# Swapping residues in a minibinder against a PIN domain nuclease

The target is a PIN domain nuclease from the DPANN group.

Target sequence: MGKDICLDTDSIIEYLKGRNAALKKLLLDGTEVYTTSISAFELRLRETNIEEVEAFLKDIKILPFDDISSKIASNTFKELKKKGNPIELKDFFIASIAIKNNCKLLTNNKKHFERVGELELA

Starting binder sequence: DLRELARIAWRILENIVELRNKIRSSDGDEESEEAIISIINRIEFLAAKFLRILRKILFPDDDQ

The two are predicted to dock like this:
Amino acid sequence: MGKDICLDTDSIIEYLKGRNAALKKLLLDGTEVYTTSISAFELRLRETNIEEVEAFLKDIKILPFDDISSKIASNTFKELKKKGNPIELKDFFIASIAIKNNCKLLTNNKKHFERVGELELA
Amino acid sequence: DLRELARIAWRILENIVELRNKIRSSDGDEESEEAIISIINRIEFLAAKFLRILRKILFPDDDQ
Repeated sequence: MGKDICLDTDSIIEYLKGRNAALKKLLLDGTEVYTTSISAFELRLRETNIEEVEAFLKDIKILPFDDISSKIASNTFKELKKKGNPIELKDFFIASIAIKNNCKLLTNNKKHFERVGELELA
Repeated sequence: DLRELARIAWRILENIVELRNKIRSSDGDEESEEAIISIINRIEFLAAKFLRILRKILFPDDDQ
């Protein structure tokens, strides 16, 4: 078994639409899967399909953004800012939670997240 | 553990009931079809979780 997997917001949306073959394969291989409180927040901002979102969130473990995550996020933000490679704040929060929990991040936005050196991508 | 397996099985049954109700009430519109697909994928997610936990119970030596 490899590392546990953390889903970003778009990976969940694509899964619920039946369009996430990578996640389907990981599930069939017996991989433990989580998401983040940041992605849960983003999903809950949607004005449509909220019932489907809430049902899915009931059945997946939601990893919190805690004090340790905030330290990781702030350090990562400072490093990328020095290099002139900023990403959106929410992505720092998501990345920090995945790093803290030793998870690989499953994302369709690998170009943004590959800049975070401590983060492993699925 | 067996309690978590039972809980997941119950969640699967709840989603099957929801699926049947959604199909019966569907007008064929895009929003209804998206909901139906979503319920199917949530059942798949739960079934995969069930099997993962069952495998750990049956084969505790194999999970590394």

All structures and all changes in binding described here are computed, not measured.

## Ala35Pro and Arg42Glu

Binder Ala35 grazes target Glu52, and Arg42 rests on target Ala55 and Phe56. How would binding shift with Ala35Pro and Arg42Glu?

Prediction: It would likely weaken sharply. No reliable bound structure emerges, so explanations are tentative: proline may strain the binder's second helix, or target Glu52 and Asp59 may repel the new glutamate.

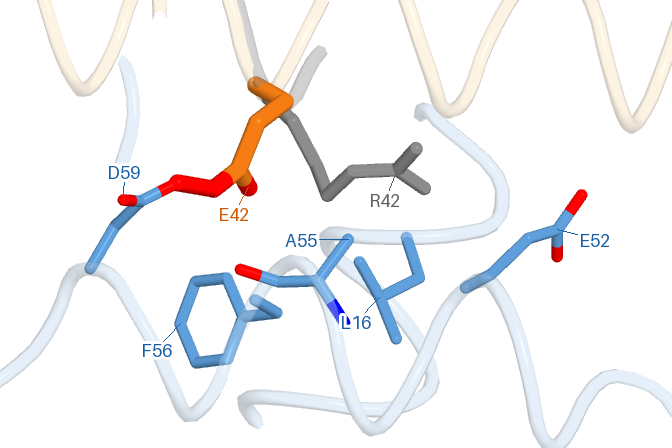
Arg42Glu near target Glu52, Ala55 and Phe56, with the old side chain gray, the new one orange and target residues blue. Only one of the repeated predictions is pictured each time, with dashes for its possible hydrogen bonds; the text follows the consensus of the predictions, so the two can differ.

## Ile37Met and Leu46Arg

Binder Ile37 lies against target Lys17, and Leu46 against target Asp59. What would you expect from Ile37Met with Leu46Arg?

Prediction: Expect much weaker binding. The complex cannot be modelled with confidence, leaving no contacts to explain the loss.

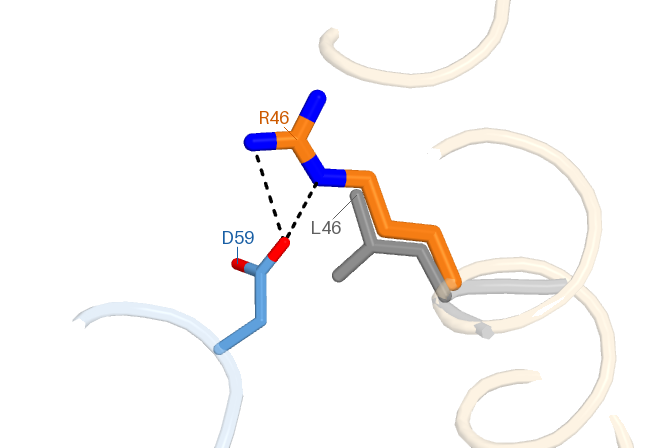
Leu46Arg beside target Asp59.

## Ile37Val and Arg42Tyr

Binder Ile37 meets target Lys17, while Arg42 covers target Ala55 and Phe56. What happens when the binder carries Ile37Val and Arg42Tyr?

Prediction: Binding probably deteriorates badly. The binder's placement is again uncertain. A rigid ring may fit poorly where flexible arginine sits, but either swap could be responsible.

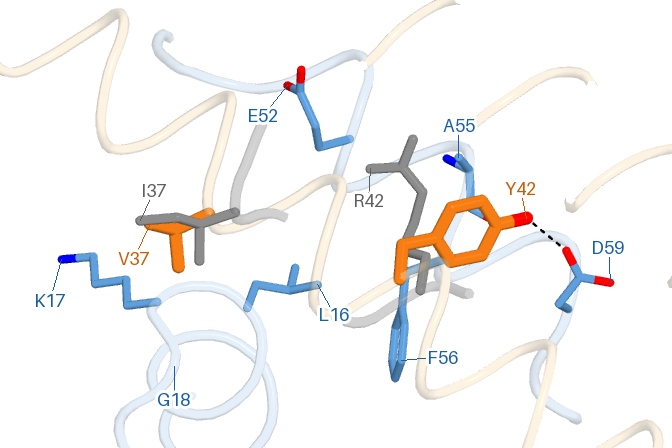
Ile37Val and Arg42Tyr near target Lys17, Ala55 and Phe56.

## Ser38Trp and Glu44Ile

Binder Ser38 touches target Glu52, while Glu44 hydrogen-bonds to target Tyr15 and leans on Lys24. Are Ser38Trp and Glu44Ile bad news for binding?

Prediction: No, they are probably good news, and this mutant replaces the starting design as the current lead. Trp38 spreads across target Leu16, Lys17, Asn49, Glu52 and Val53, while Ile44 only brushes Tyr15. The gain could come from burying more surface or from removing a charge at the interface.

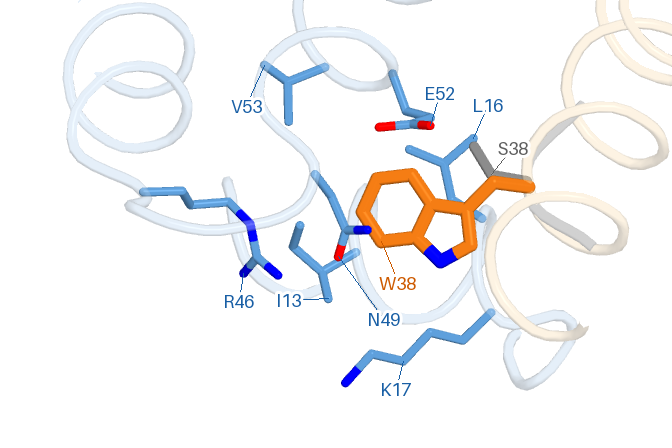
Ser38Trp among target Leu16, Lys17, Asn49, Glu52 and Val53.

## Ile16Leu and Trp38Ser

Ile16, in the binder's first helix, has no lasting target contact, whereas Trp38 covers the patch around target Leu16 and Glu52. How would binding shift with Ile16Leu and Trp38Ser?

Prediction: It would probably not shift, and the current lead stays. Ser38 keeps only the contact with target Glu52. The large ring therefore seems dispensable, which hints that Glu44Ile matters to the earlier gain.

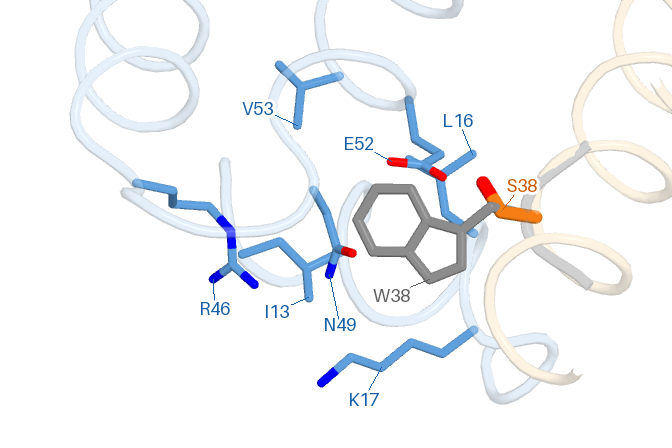
Trp38Ser facing target Leu16, Lys17 and Glu52.

## Leu46Lys and Arg55Phe

Binder Leu46 touches target Asp59, and Arg55 hydrogen-bonds to the backbone of target Asp29. What would you expect from Leu46Lys with Arg55Phe?

Prediction: Expect weaker binding. Lys46 forms a salt bridge with target Asp59, but binder Arg11 loses its own, and Phe55 finds no stable partner. The new charge pair may simply displace an old one while a hydrogen bond goes missing.

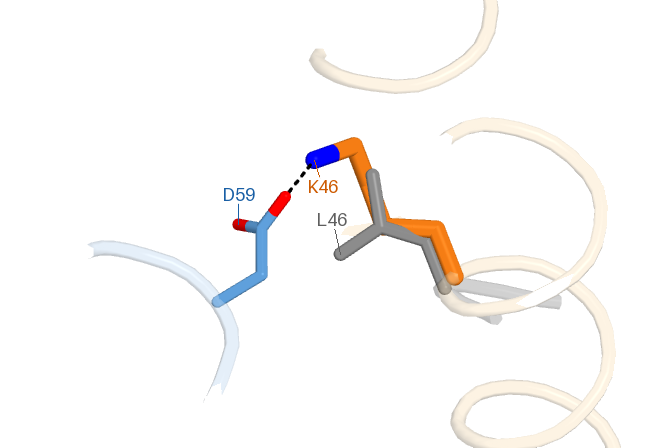
Leu46Lys beside target Asp59.

## Phe45Tyr and Leu46Arg

Binder Phe45 nestles among target Tyr15, Leu27, Phe56 and Ile60, and Leu46 adjoins target Asp59. What happens with Phe45Tyr and Leu46Arg?

Prediction: Binding probably falls steeply. Tyr45 stays in the pocket, where burying a hydroxyl may be costly. Arg46 pairs with target Asp59, which loses its salt bridge to binder Arg11 and its backbone hydrogen bond to binder Lys49. A positive charge at binder position 46 again appears disruptive.

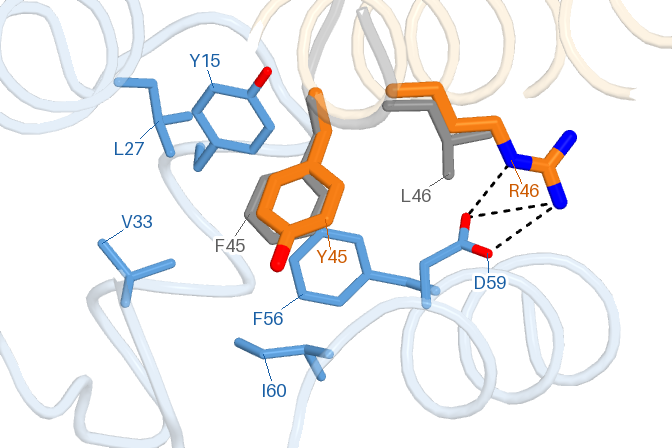
Phe45Tyr and Leu46Arg against target Tyr15, Leu27, Phe56 and Asp59.

## Trp38Ser and Arg42Leu

Binder Trp38 spans the patch around target Leu16 and Glu52, and Arg42 sits on target Ala55 and Phe56. Would Trp38Ser and Arg42Leu hurt binding?

Prediction: They probably neither hurt nor help, and are not kept. Ser38 hydrogen-bonds to the backbone of target Leu16. Leu42 retains arginine's contacts and adds target Leu16 and Glu52, suggesting that packing matters more here than positive charge.

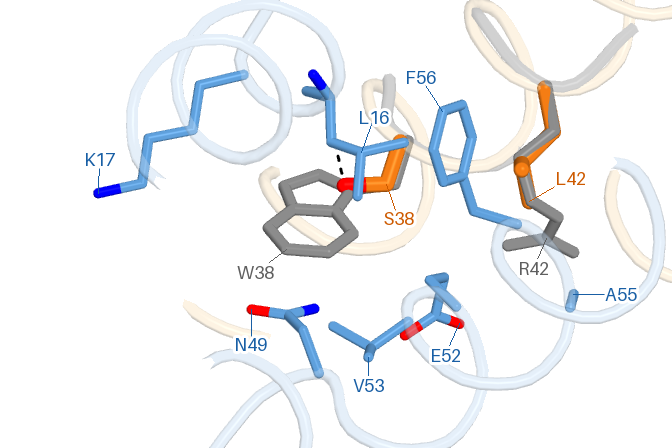
Trp38Ser and Arg42Leu near target Leu16, Glu52, Ala55 and Phe56.

## Trp38Ser and Arg52Ala

Binder Trp38 lies over target Glu52 and its neighbours, while binder Arg52 touches target Gly30 and forms a salt bridge with Glu32. How would binding shift with Trp38Ser and Arg52Ala?

Prediction: It would probably hold steady, leaving the current lead in place. Ser38 touches target Glu52, and Ala52 reaches only target Gly30. The lost salt bridge seems to contribute little, perhaps because water competes for those charges.

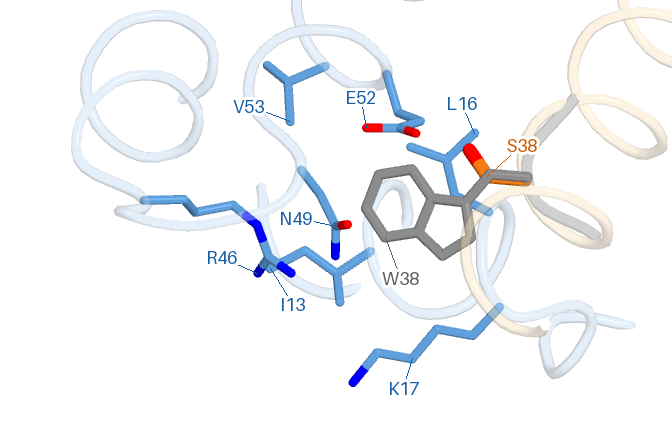
Trp38Ser alongside target Leu16, Asn49 and Glu52.

## Arg11Glu and Asn41Ser

Binder Arg11 pairs with target Asp59, close to Lys58, and hydrogen-bonds to the backbone of Ala55. Binder Asn41 contacts target Tyr15 and Leu16. What would you expect from Arg11Glu with Asn41Ser?

Prediction: Expect binding to weaken. Ser41 hydrogen-bonds to the backbones of target Tyr15 and Leu16, but Glu11 puts a negative charge beside Asp59. Turning attraction into repulsion is the likelier cause.

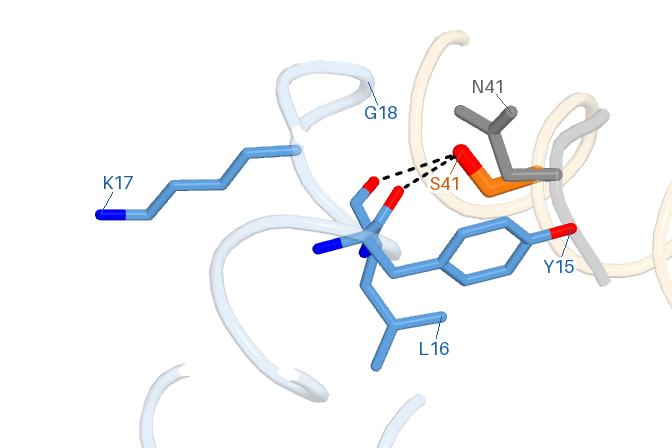
Asn41Ser next to target Tyr15 and Leu16.

## Trp38Pro and Asn41Ala

Binder Trp38 covers the area around target Glu52, and Asn41 hydrogen-bonds to the backbone of target Leu16. What happens with Trp38Pro and Asn41Ala?

Prediction: Binding probably stays level, so the current lead remains. Pro38 touches target Leu16 and Glu52. Ala41 loses that hydrogen bond but still rests against target Tyr15 and Leu16. Small side chains apparently suffice at both positions.

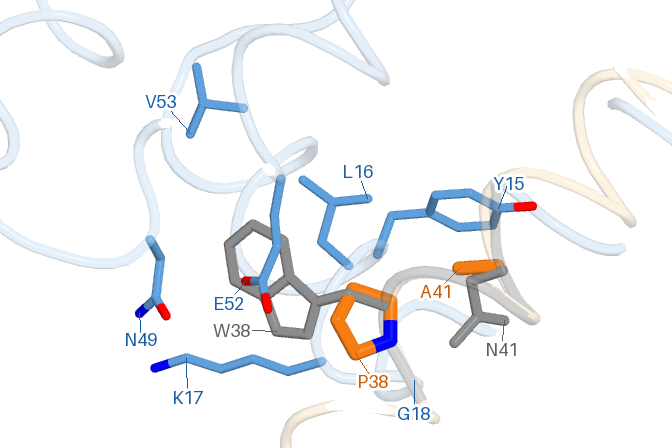
Trp38Pro and Asn41Ala near target Tyr15, Leu16 and Glu52.

## Arg11Lys and Trp38Asp

Binder Arg11 engages target Asp59 and the backbone of Ala55, while Trp38 lies across the target's Glu52 patch. Are Arg11Lys and Trp38Asp bad news for binding?

Prediction: Yes, probably very bad news. Lys11 keeps only the salt bridge, and Asp38 touches only target Glu52. Repulsion between those two acids is a plausible cause, though arginine's lost contacts may also count.

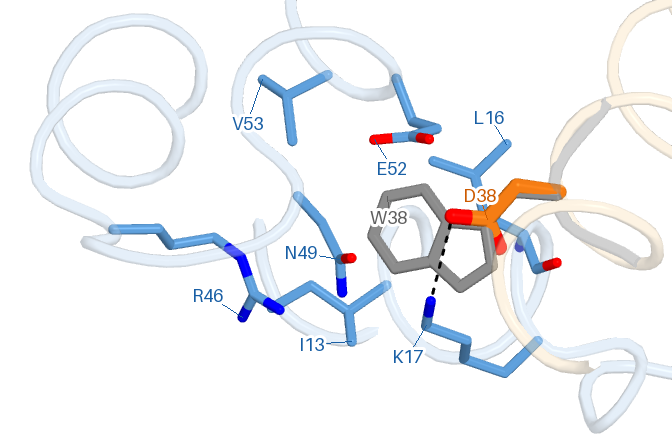
Trp38Asp facing target Leu16, Lys17 and Glu52.

## Glu34Ser and Phe45Ala

Binder Glu34 skims target Lys17 and Asn49, and Phe45 fills the pocket of target Tyr15, Leu27, Phe56 and Ile60. How would binding shift with Glu34Ser and Phe45Ala?

Prediction: It would likely weaken greatly. Ser34 still grazes target Asn49, but Ala45 contacts only Tyr15, and binder Lys49 loses its hydrogen bond to target Asp59. An emptied hydrophobic pocket probably explains most of the loss.

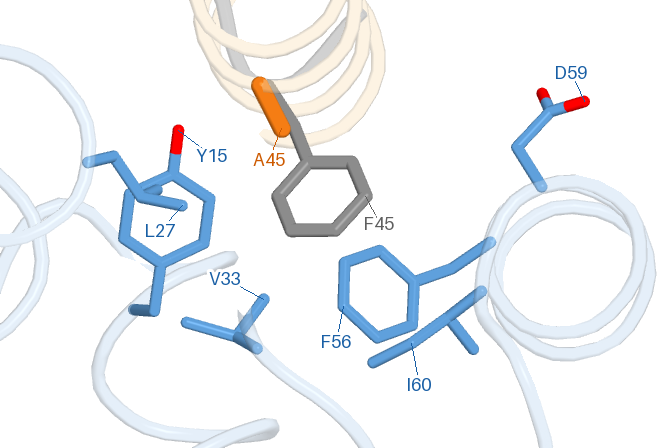
Phe45Ala among target Tyr15, Leu27, Phe56 and Ile60.

## Ile37Pro and Asp63Glu

Binder Ile37 leans on target Lys17, and Asp63, in the binder's tail, just reaches target Met1. What would you expect from Ile37Pro with Asp63Glu?

Prediction: Expect roughly unchanged binding, and no new lead. Pro37 only brushes target Leu16, and Glu63 makes no persistent contact, so neither original contact seems essential.

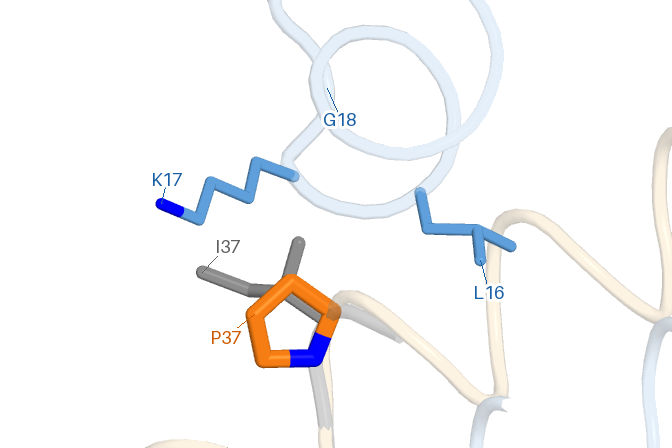
Ile37Pro near target Leu16, Lys17 and Gly18.

## Arg52Lys and Gln64Asp

Binder Arg52 meets target Gly30 and Glu32, and Gln64 rests on target Met1. What happens with Arg52Lys and Gln64Asp?

Prediction: Binding probably stays about the same, and neither swap is kept. Lys52 preserves the salt bridge to target Glu32 and also touches Thr31, while Asp64 hardly reaches Met1. Lysine appears an adequate substitute here.

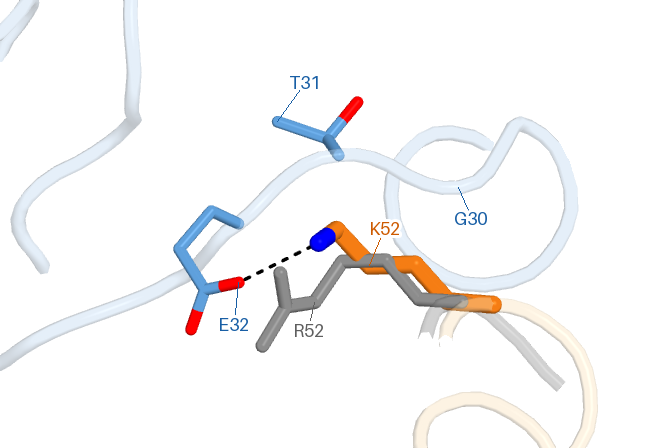
Arg52Lys beside target Gly30, Thr31 and Glu32.

## Trp38Ser and Asn41Ser

Binder Trp38 covers target Leu16, Lys17, Asn49, Glu52 and Val53. One helical turn along, Asn41 contacts target Tyr15 and Leu16. Would Trp38Ser and Asn41Ser hurt binding?

Prediction: No, they probably help, and this mutant becomes the current lead. Ser38 hydrogen-bonds to target Glu52 and makes a backbone-to-backbone bond with Leu16. Ser41 bonds to the backbone of target Tyr15, and binder Phe45 regains contact with target Val33. Two small polar residues may let the helix settle more snugly. Since the other Trp38Ser mutants stay level, Asn41Ser or the pairing likely supplies the gain.

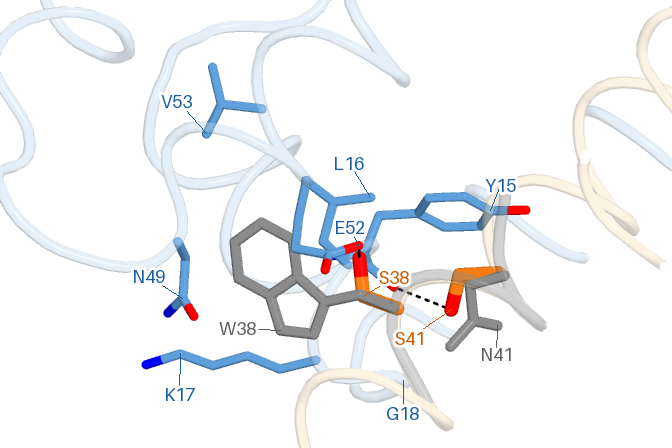
Trp38Ser and Asn41Ser against target Tyr15, Leu16 and Glu52.

## The resulting design: Asn41Ser and Glu44Ile

This last mutant is the best overall and is predicted to bind far better than the start. With position 38 back to serine, it differs only by Asn41Ser and Glu44Ile.

Final binder sequence: DLRELARIAWRILENIVELRNKIRSSDGDEESEEAIISIISRIIFLAAKFLRILRKILFPDDDQ

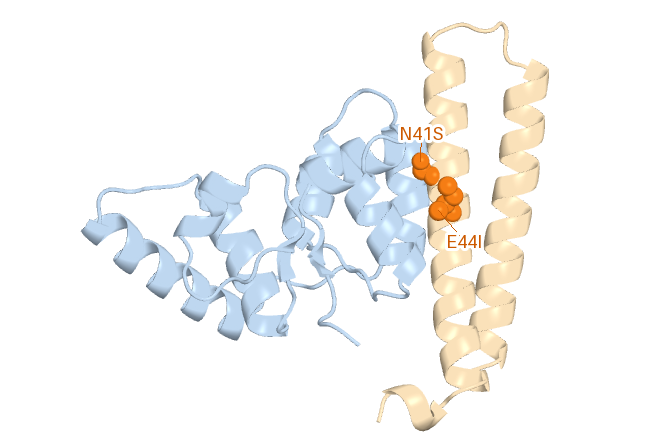
The final complex, with the target pale blue, the binder pale orange, and the Asn41Ser and Glu44Ile side chains as orange spheres.

## What this target wants from a binder

Every mutant carries two swaps, so the preferences of single positions are inferred. The predictions favor a helix anchored by binder Phe45 among target Tyr15, Leu27, Val33, Phe56 and Ile60. They also favor binder Arg11 pairing with target Asp59, with an uncharged Leu46 alongside.

Near target Tyr15, Leu16 and Glu52, the best modelled combination is serine at binder positions 38 and 41 with isoleucine at 44. Binder position 38 also tolerates tryptophan or proline, and 42 accepts arginine or leucine. The binder's tail and position 52 appear forgiving.

The predictions argue against alanine or tyrosine at binder position 45, a positive charge at 46, tyrosine at 42, and acids at 11, 38 or 42, which face the target's own acidic Glu52 and Asp59.